# Tuning a minibinder against the UPF0102 protein A3F66_04975

The target was A3F66_04975, a UPF0102 family protein from an unclassified Candidatus Dependentiae bacterium, and the sequence used may be only one domain of it. The site ran along a lysine-rich helical face and took in a neighboring arginine and tyrosine, along with the end of the chain. All structures and binding effects here were predicted by a model, and experiments might tell a different story.

Target sequence: MEKHSEIDFSSNQVSGNFGEELVSEFLTKHGFKVLHRNYRQRYGEIDLIAEKDEVVAFVEVKFRQNEYFNLSDVITYSKQKKIILAAKHFIAMNNFVDKVFRFDVALILKEGDDFKINYIENAFIES

Starting binder, 80 residues: MEEVKVLKDGDGNVSIEIGDHIVEIDYAIDDDGNEGYQIIHKRKGKKPEAYYADNKKEMKEILKKNFPEVLEAYEKVEAQ

This is the structural model for those sequences.
């Protein structure tokens, strides 16, 4: 019996496409407008960028095999820095006014034949 | 005449505002472990520009060529 966790985990792009679709649907159901997918710059990338009211969320999508969660296990400081750099570029290029920028993590767990999203707002901040 | 505003964090990242110019200088490491810098120049009403350097010397050369007052401010806070 094949599970979605056996989708090509050696390529984030393949896993990310499916996971990004799931999280994109989740965000849309919660009133967000998805502004960009797979935003890449030289030193960083962001899986999803979404906006709701005054909030612009930069979202990292991760597949997990269990419910045990530790932020440092999910997103390293190095990865946080890369997301922040790409976000700075995106913000500069889009001339946002009166927006609050937020860094979120969407964890996808496979539970039987279904997927469960654990969405973590403000998973990290720019320091 | 123009006030210089500088913000520096513990990771070597610096934001410098002089007049209507904002220059953000951020330390970066790519997936291969190569260090570098991202420089974002913002100016109200103008298209922002991004510059990339492979090391601090190149980053300072970009500042010297394009934003000499920013380089001066950067070096003052670096000495702190």
């Amino acid at each position: 019996m094949e599970k979605h966790s056996e989708i090509d985990f050696s390529s984030n792009q393949v896993s990310g496409n499916f996971g990004e679709e799931l999280v994109s649907e989740f965000l849309t159901k919660h009133g967000f407008k998805v502004l960009h997918r797979n935003y890449r710059q030289r030193y960083g990338e962001i899986d999803l960028i979404a906006e709701k009211d005054e909030v612009v969320a930069f979202v990292e999508v991760k597949f997990r095999q269990n419910e045990y969660f530790n932020l440092s296990d999910v997103i390293t400081y190095s990865k946080q820095k890369k997301i922040i750099l790409a976000a700075k570029h995106f913000i500069a290029m889009n001339n946002f006014v009166d927006k609050v920028f937020r860094f979120d993590v969407a964890l996808i767990l496979k539970e039987g034949d279904d997927f469960k999203i654990n969405y973590i707002e403000n998973a990290f901040i720019e320091s | 005449m123009e006030e210089v505003k500088v913000l520096k964090d513990g990771d070597g990242n610096v934001s410098i505002e002089i007049g209507d110019h904002i220059v953000e200088i951020d330390y970066a490491i790519d997936d291969d472990g190569n260090e570098g810098y991202q420089i974002i120049h913002k100016r109200k009403g103008k298209k922002p520009e991004a510059y990339y350097a492979d090391n601090k010397k190149e980053m300072k050369e970009i500042l010297k060529k394009n934003f000499p007052e920013v380089l001066e401010a950067y070096e003052k806070v670096e000495a702190q």

The binder met the target with a sheet and its loops. Its Tyr52 lay against target Arg42 and Tyr43, its Ile40 and Pro48 covered the helix around Ala92, and several of its aspartates paired with the target's positive charges. Each candidate was made from the current lead and compared with it, beginning with the starting design.

## Around target Tyr43 and the helical lysines

The first candidate changed binder Asp31 to Asn and Gly36 to Leu. Asp31, in a loop, had formed a salt bridge with target Lys82, while Gly36, on strand 4, had only grazed target Tyr43. The pair was predicted to bind much more tightly and became the current lead.

Leu36 packed against Tyr43 and Lys82, and Asn31 rested on target Ser78 with a backbone hydrogen bond. Binder Asp54 gained a hydrogen bond to Tyr43, though Asp11 lost its own to target Tyr77, some packing by Asp26 and Ala28 disappeared, and Asp9 came near the like charge of target Glu126. Leucine probably filled space that glycine had left empty, but the two mutations were not tested separately.

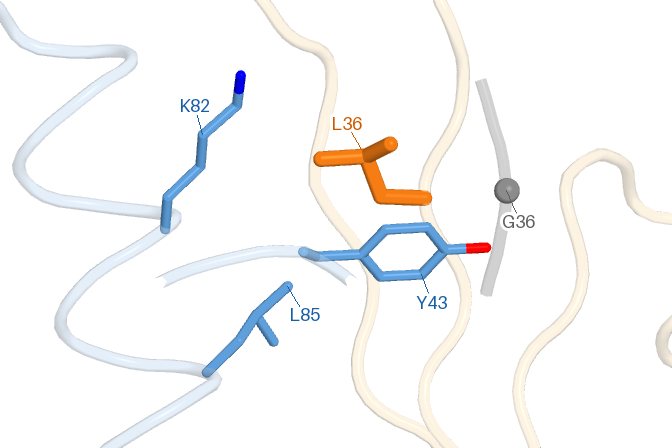
Binder Gly36 to Leu beside target Tyr43, Lys82 and Leu85, with the old residue in gray, the new side chain in orange and target residues in blue. The close-ups each come from a single predicted structure, whose polar contacts are dashed; the discussion ignores those that don't recur across predictions.

Next came Asp11 to Asn, at a binder loop position that had formed a salt bridge with target Lys81. This was a poorer predicted binder. Asn11 merely brushed target Glu126 and Ser127, and the backbone hydrogen bond from binder Ala53 to Tyr43 was lost. An amide keeps the shape of aspartate without its charge, so weaker attraction to the lysine was a likely cause.

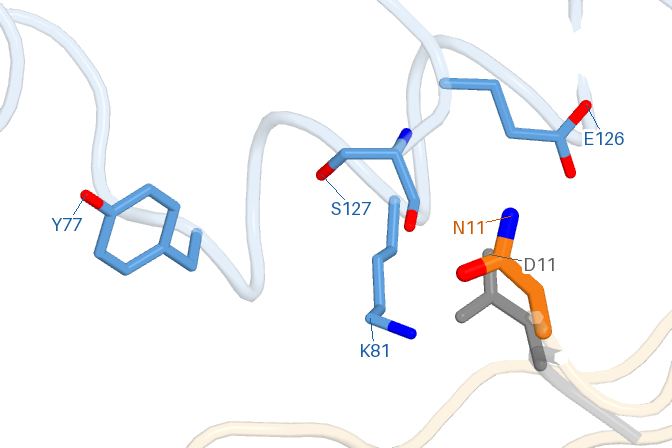
Binder Asp11 to Asn, with target Tyr77, Lys81, Glu126 and Ser127.

## Strand 4 and the loops on either side

Binder Leu36 to Tyr was combined with Gln38 to Leu. Leu36 had sat against Tyr43 and Lys82, and Gln38 had packed on target Leu85 while hydrogen bonding to its backbone. The calculation strongly disfavored the combination. Tyr36 kept the same partners, but Leu38 made only glancing contact with target Leu85, Lys88 and His89. Leucine cannot supply a side-chain hydrogen bond, which may explain the result, although the bulkier tyrosine could have contributed.

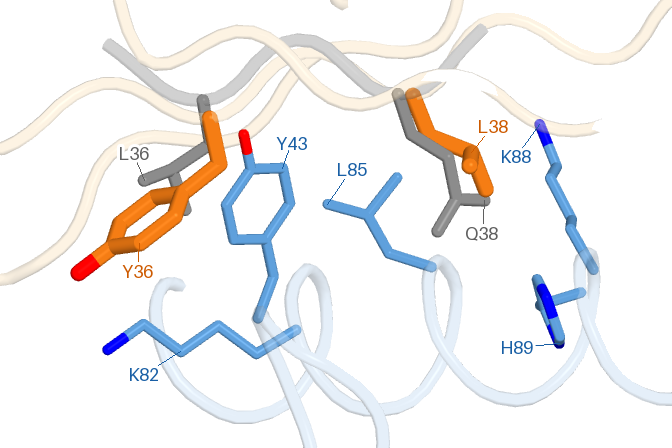
Binder Leu36 to Tyr and Gln38 to Leu, with target Tyr43, Lys82, Leu85, Lys88 and His89.

Binder Gln38 to Glu, made alone, changed the group that had bonded to the Leu85 backbone. It was predicted to bind far more weakly, and the model could not place the binder reliably. Glutamate has nearly the shape of glutamine but, when charged, cannot donate a hydrogen bond. The glutamine amide was therefore probably a donor to the backbone carbonyl, which would be a poor neighbor for a carboxylate.

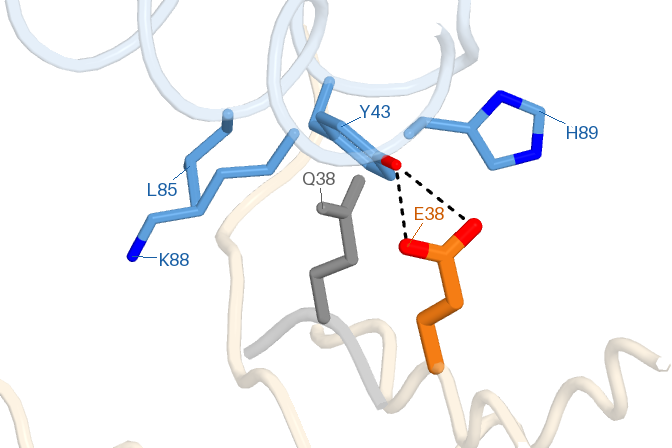
Binder Gln38 to Glu, with target Tyr43, Leu85, Lys88 and His89.

Another candidate paired Leu36 to Glu with Gln38 to Leu, replacing the binder residues that had contacted Tyr43, Lys82 and Leu85. These mutations were expected to hurt badly, and no dependable binding arrangement emerged. Whatever attraction Lys82 offered, putting a charge in a packing position while removing the glutamine amide was apparently too costly.

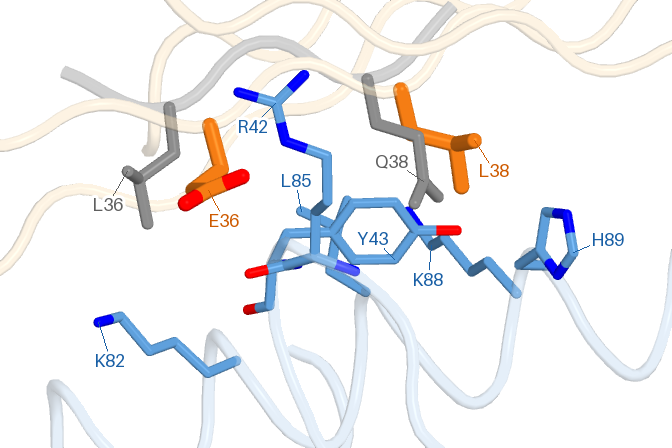
Binder Leu36 to Glu and Gln38 to Leu, with target residues including Tyr43, Lys82 and Leu85.

In the loop after strand 4, binder Pro48 had rested on target Met93. Changing Pro48 to Leu gave a much poorer predicted binder, whose position on the target was uncertain. The larger side chain may have lacked room against the helix.

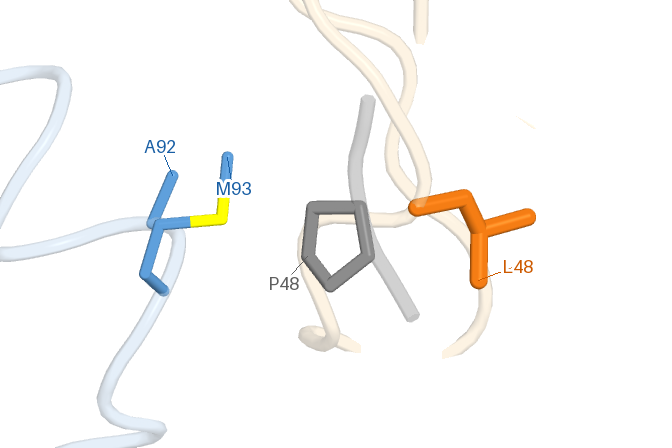
Binder Pro48 to Leu, overlaid on the earlier design's pose, with target Ala92 and Met93.

Binder Asp30 to Asn was then tried with Gln38 to Asn. Asp30, on strand 3, had lightly touched Ser78 and Lys82, while Gln38 had been bonded to the Leu85 backbone. The pair was heavily disfavored by the calculation and yielded no trustworthy complex. Asparagine keeps the amide but is one carbon shorter, so it may have failed to reach the backbone. The charge lost at position 30 could also have mattered.

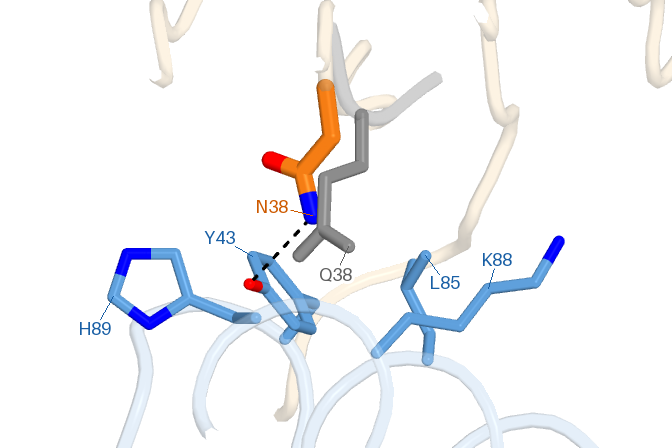
Binder Gln38 to Asn, with target Tyr43, Leu85, Lys88 and His89.

## Strand 5 and the Tyr43 patch

Binder Glu49 to Ser altered a strand 5 residue that had no persistent contact with the target. The candidate was predicted to bind much more weakly. Ser49 made no lasting contact either, but the interface shifted: Leu36 left Lys82 and Ala53 lost its bond to Tyr43, while Asp11 regained Tyr77 and Asp9 and Asp26 picked up some packing. The effect seemed indirect, and the contacts did not reveal its cause.

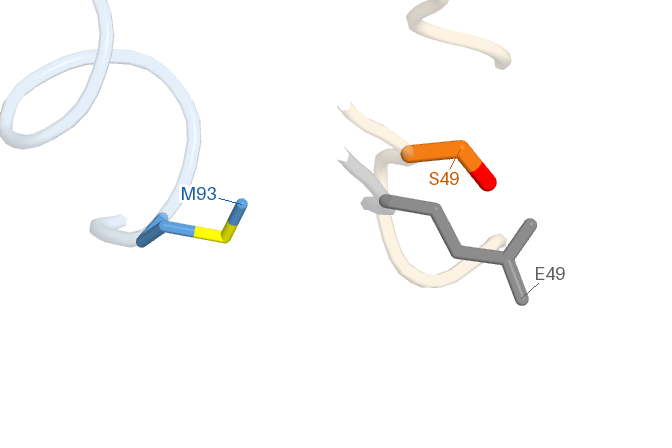
Binder Glu49 to Ser, with target Met93.

Binder Leu36 to Met revisited the side chain lying against Tyr43 and Lys82. The calculation strongly favored it, and this candidate took over as the current lead. Met36 had the same partners, while the bond from Asn31 to Ser78 and the packing of Ile40 on Lys88 were lost. Those changes did not explain the gain. Possibly the flexible, unbranched methionine fitted better between the aromatic ring and the hydrocarbon stem of the lysine.

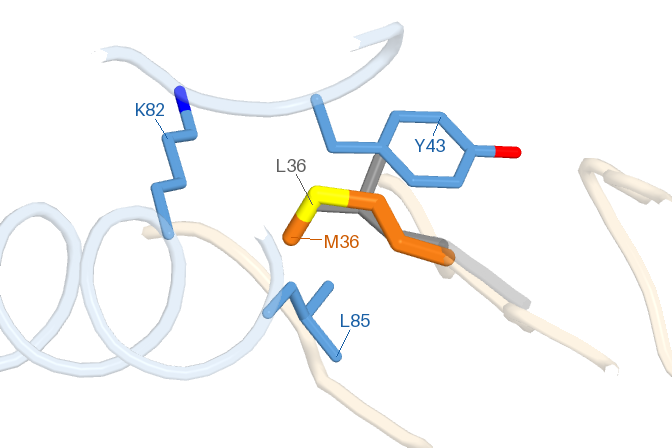
Binder Leu36 to Met, with target Tyr43, Lys82 and Leu85.

Next door, binder Tyr37 had made only marginal contact with Tyr43. Tyr37 to Gln was expected to hurt greatly, and the model found no convincing placement for it. Since neighboring side chains on a strand point to opposite faces, the ring may have supported the binder's own fold behind Met36 and Gln38.

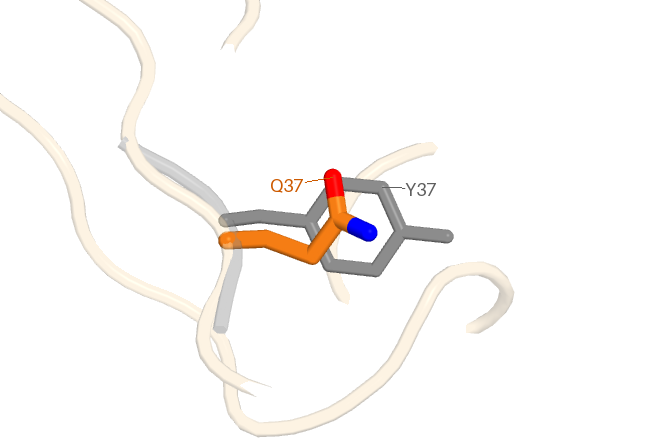
Binder Tyr37 to Gln, with no target residue near enough to be drawn.

Met36 to Val came together with Asp54 to Phe. Binder Met36 had packed on Tyr43 and Lys82, and Asp54, in a loop, had formed a salt bridge with Arg42 and a hydrogen bond with Tyr43. This was a far poorer predicted binder, with no reliable docked structure. Valine has less reach than methionine and phenylalanine can make neither polar interaction, so either mutation could have been responsible.

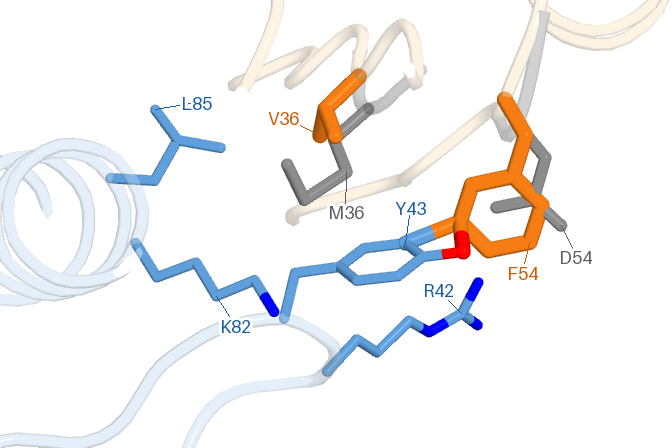
Binder Met36 to Val and Asp54 to Phe, with target Arg42, Tyr43, Lys82 and Leu85.

## Along the helix from Ser78 to Met93

Binder Pro48 to Ala returned to the contact with Met93. Predicted binding was essentially unchanged, and the current lead stayed. Ala48 packed on both Ala92 and Met93, and Ile40 regained Lys88. Taken with the leucine result, this suggested that small size mattered more here than the proline ring.

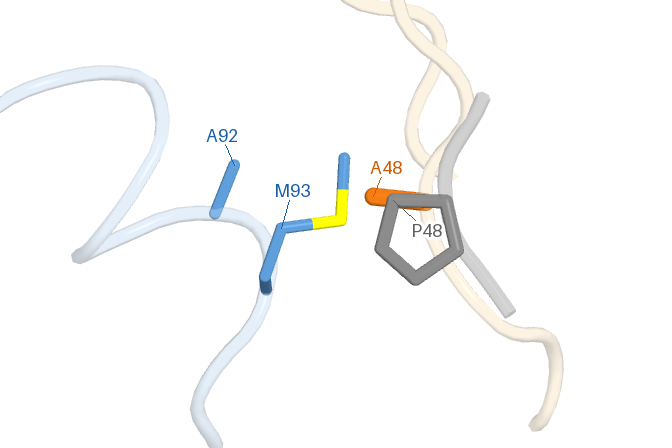
Binder Pro48 to Ala, with target Ala92 and Met93.

On strand 3, binder Asp26 had packed against Lys88 and formed a salt bridge with it, while also lying near the negative Glu126. Asp26 to Asn was neutral in the calculation and was not carried forward. Asn26 kept the packing, and Ile40 also touched Lys88. Removing the charge took away both an attraction and a repulsion, which may have roughly canceled.

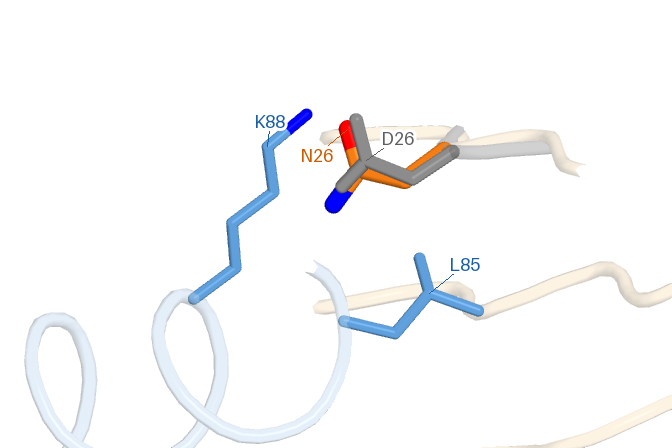
Binder Asp26 to Asn, with target Leu85 and Lys88.

The following candidate changed binder Asn31 to Glu and Tyr37 to Phe, residues that had only skimmed Ser78 and Tyr43, respectively. It was predicted to bind about as well as the current lead, which was kept. Glu31 packed on Ser78 and hydrogen bonded to it, while Phe37 remained peripheral. A bond at this edge may have offered little beyond what water already supplied.

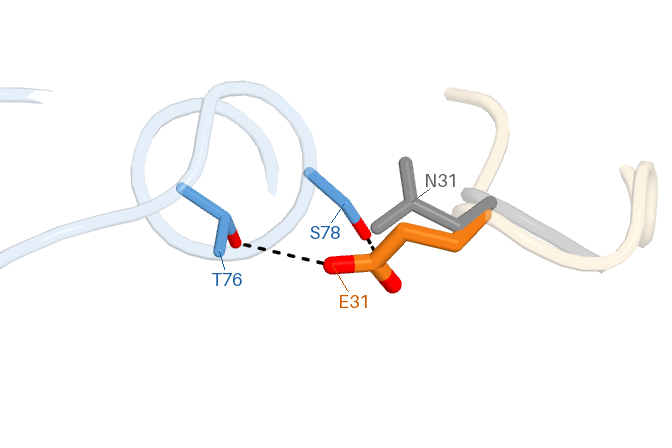
Binder Asn31 to Glu, with target Thr76 and Ser78.

Asp26 to Asn was also combined with Lys47 to Glu. Binder Asp26 had been paired with Lys88, whereas Lys47, in a loop, had no regular target partner. The calculation showed no real preference, so neither mutation was adopted. Asn26 packed on Lys88 and this time hydrogen bonded to it, and Glu47 stayed clear of the target. The charge reversal was probably too remote to matter much.

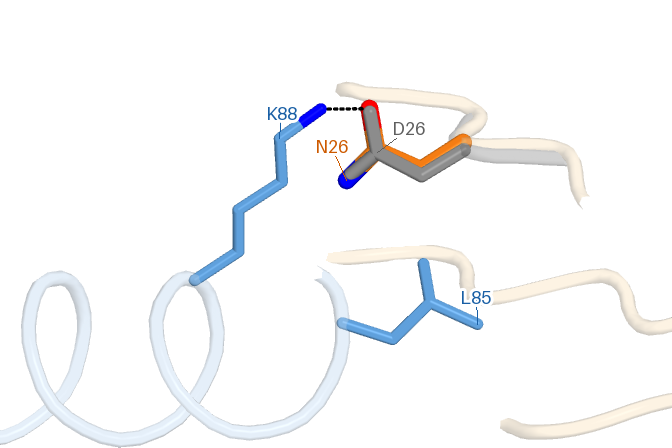
Binder Asp26 to Asn, with target Leu85 and Lys88.

## Contacts with Tyr43, Leu85 and Lys88

Binder Gln38 to Ser was paired with Ala53 to Leu. Gln38 had bonded to the Leu85 backbone, and Ala53, on strand 5, had used its own backbone to bond to Tyr43. Together they were expected to hurt severely, and the binder's placement became uncertain. Serine was probably too short to stand in for glutamine. Leucine retains the backbone groups of alanine, but its bulk might have disturbed the strand.

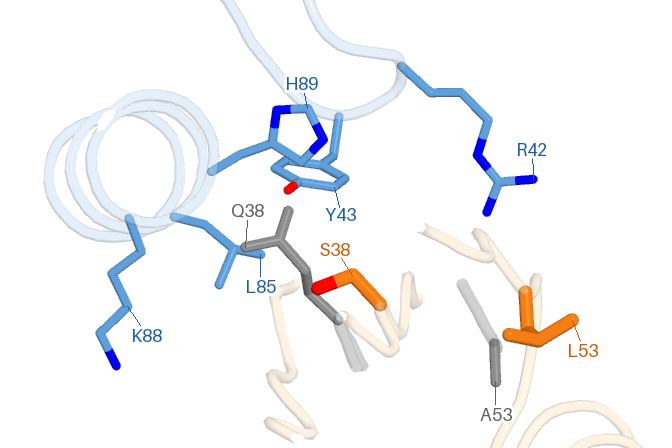
Binder Gln38 to Ser and Ala53 to Leu, with target Arg42, Tyr43, Leu85, Lys88 and His89.

Binder Tyr37 to Phe was tested alone, at the position that had just grazed Tyr43. It was neither a better nor a poorer predicted binder, and the tyrosine stayed. Phe37 made the same faint contact. Set beside the glutamine result, this implied that the ring was useful and the hydroxyl dispensable.

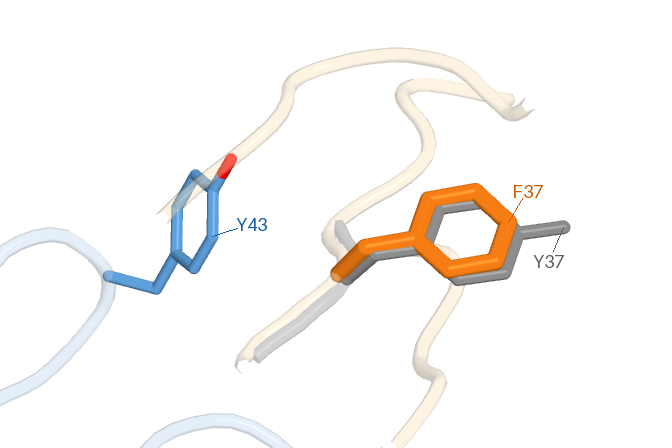
Binder Tyr37 to Phe, with target Tyr43.

Binder Asp26 to Tyr put an aromatic ring in place of the carboxylate that had sat between Lys88 and Glu126. The calculation disfavored it. Tyr26 packed on Leu85 and Lys88, and Asn31 and Ile40 gained contacts too, so more contact did not mean tighter predicted binding. Because asparagine had been tolerated, the lost salt bridge alone was an unlikely explanation, and the ring may have been too bulky.

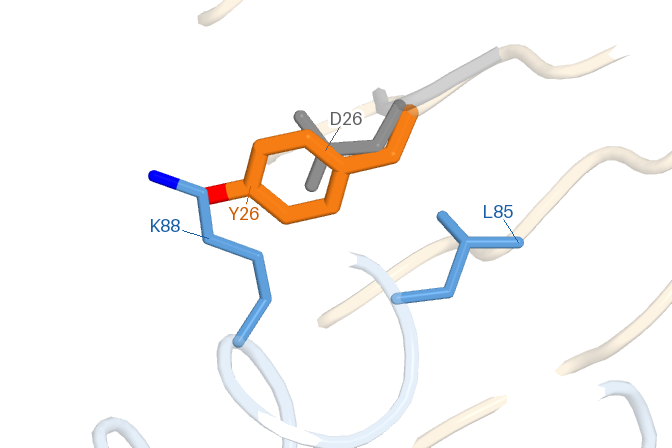
Binder Asp26 to Tyr, with target Leu85 and Lys88.

## What this target wants from a binder

The best design overall carried Asp31 to Asn and Gly36 to Met, the latter reached by way of leucine. It was predicted to bind much more tightly than the starting design, with a confidently modelled interface.

Final binder: MEEVKVLKDGDGNVSIEIGDHIVEIDYAIDNDGNEMYQIIHKRKGKKPEAYYADNKKEMKEILKKNFPEVLEAYEKVEAQ

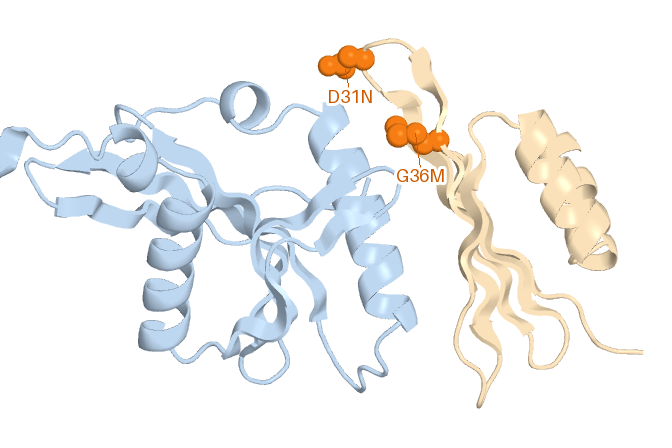
The whole final complex, with the target in pale blue, the binder in pale orange and the side chains that differ from the start as orange spheres.

The predictions favored an interface centered on binder strand 4. Position 36 did best with a flexible hydrophobic side chain against target Tyr43 and Lys82, methionine more so than leucine. Position 38 called for glutamine, probably for its reach and its ability to donate a hydrogen bond to the Leu85 backbone. Every candidate that replaced it was a far poorer predicted binder, though only glutamate was tested alone.

Around this center, binder Tyr52, Ala53 and Asp54 held target Arg42 and Tyr43, Ala28 packed on Lys81 and Leu85, and Ile40 and Lys42 covered Ala92. None of these binder residues was mutated alone, so their importance was inferred from the modelled contacts. The calculation preferred a small residue at position 48 against Met93, a compact polar one at 26 beside Lys88, and an aromatic ring at 37. It also favored keeping Asp11 and Glu49, although neither made a steady contact in the final complex.

The changes to avoid, by these predictions, were added bulk at positions 26 and 48, loss of the ring at 37 and any replacement of Gln38. Extra contacts at the rim brought no evident gain in predicted binding, and the clearest improvement from a single mutation came from changing the hydrophobic side chain against Tyr43 and Lys82.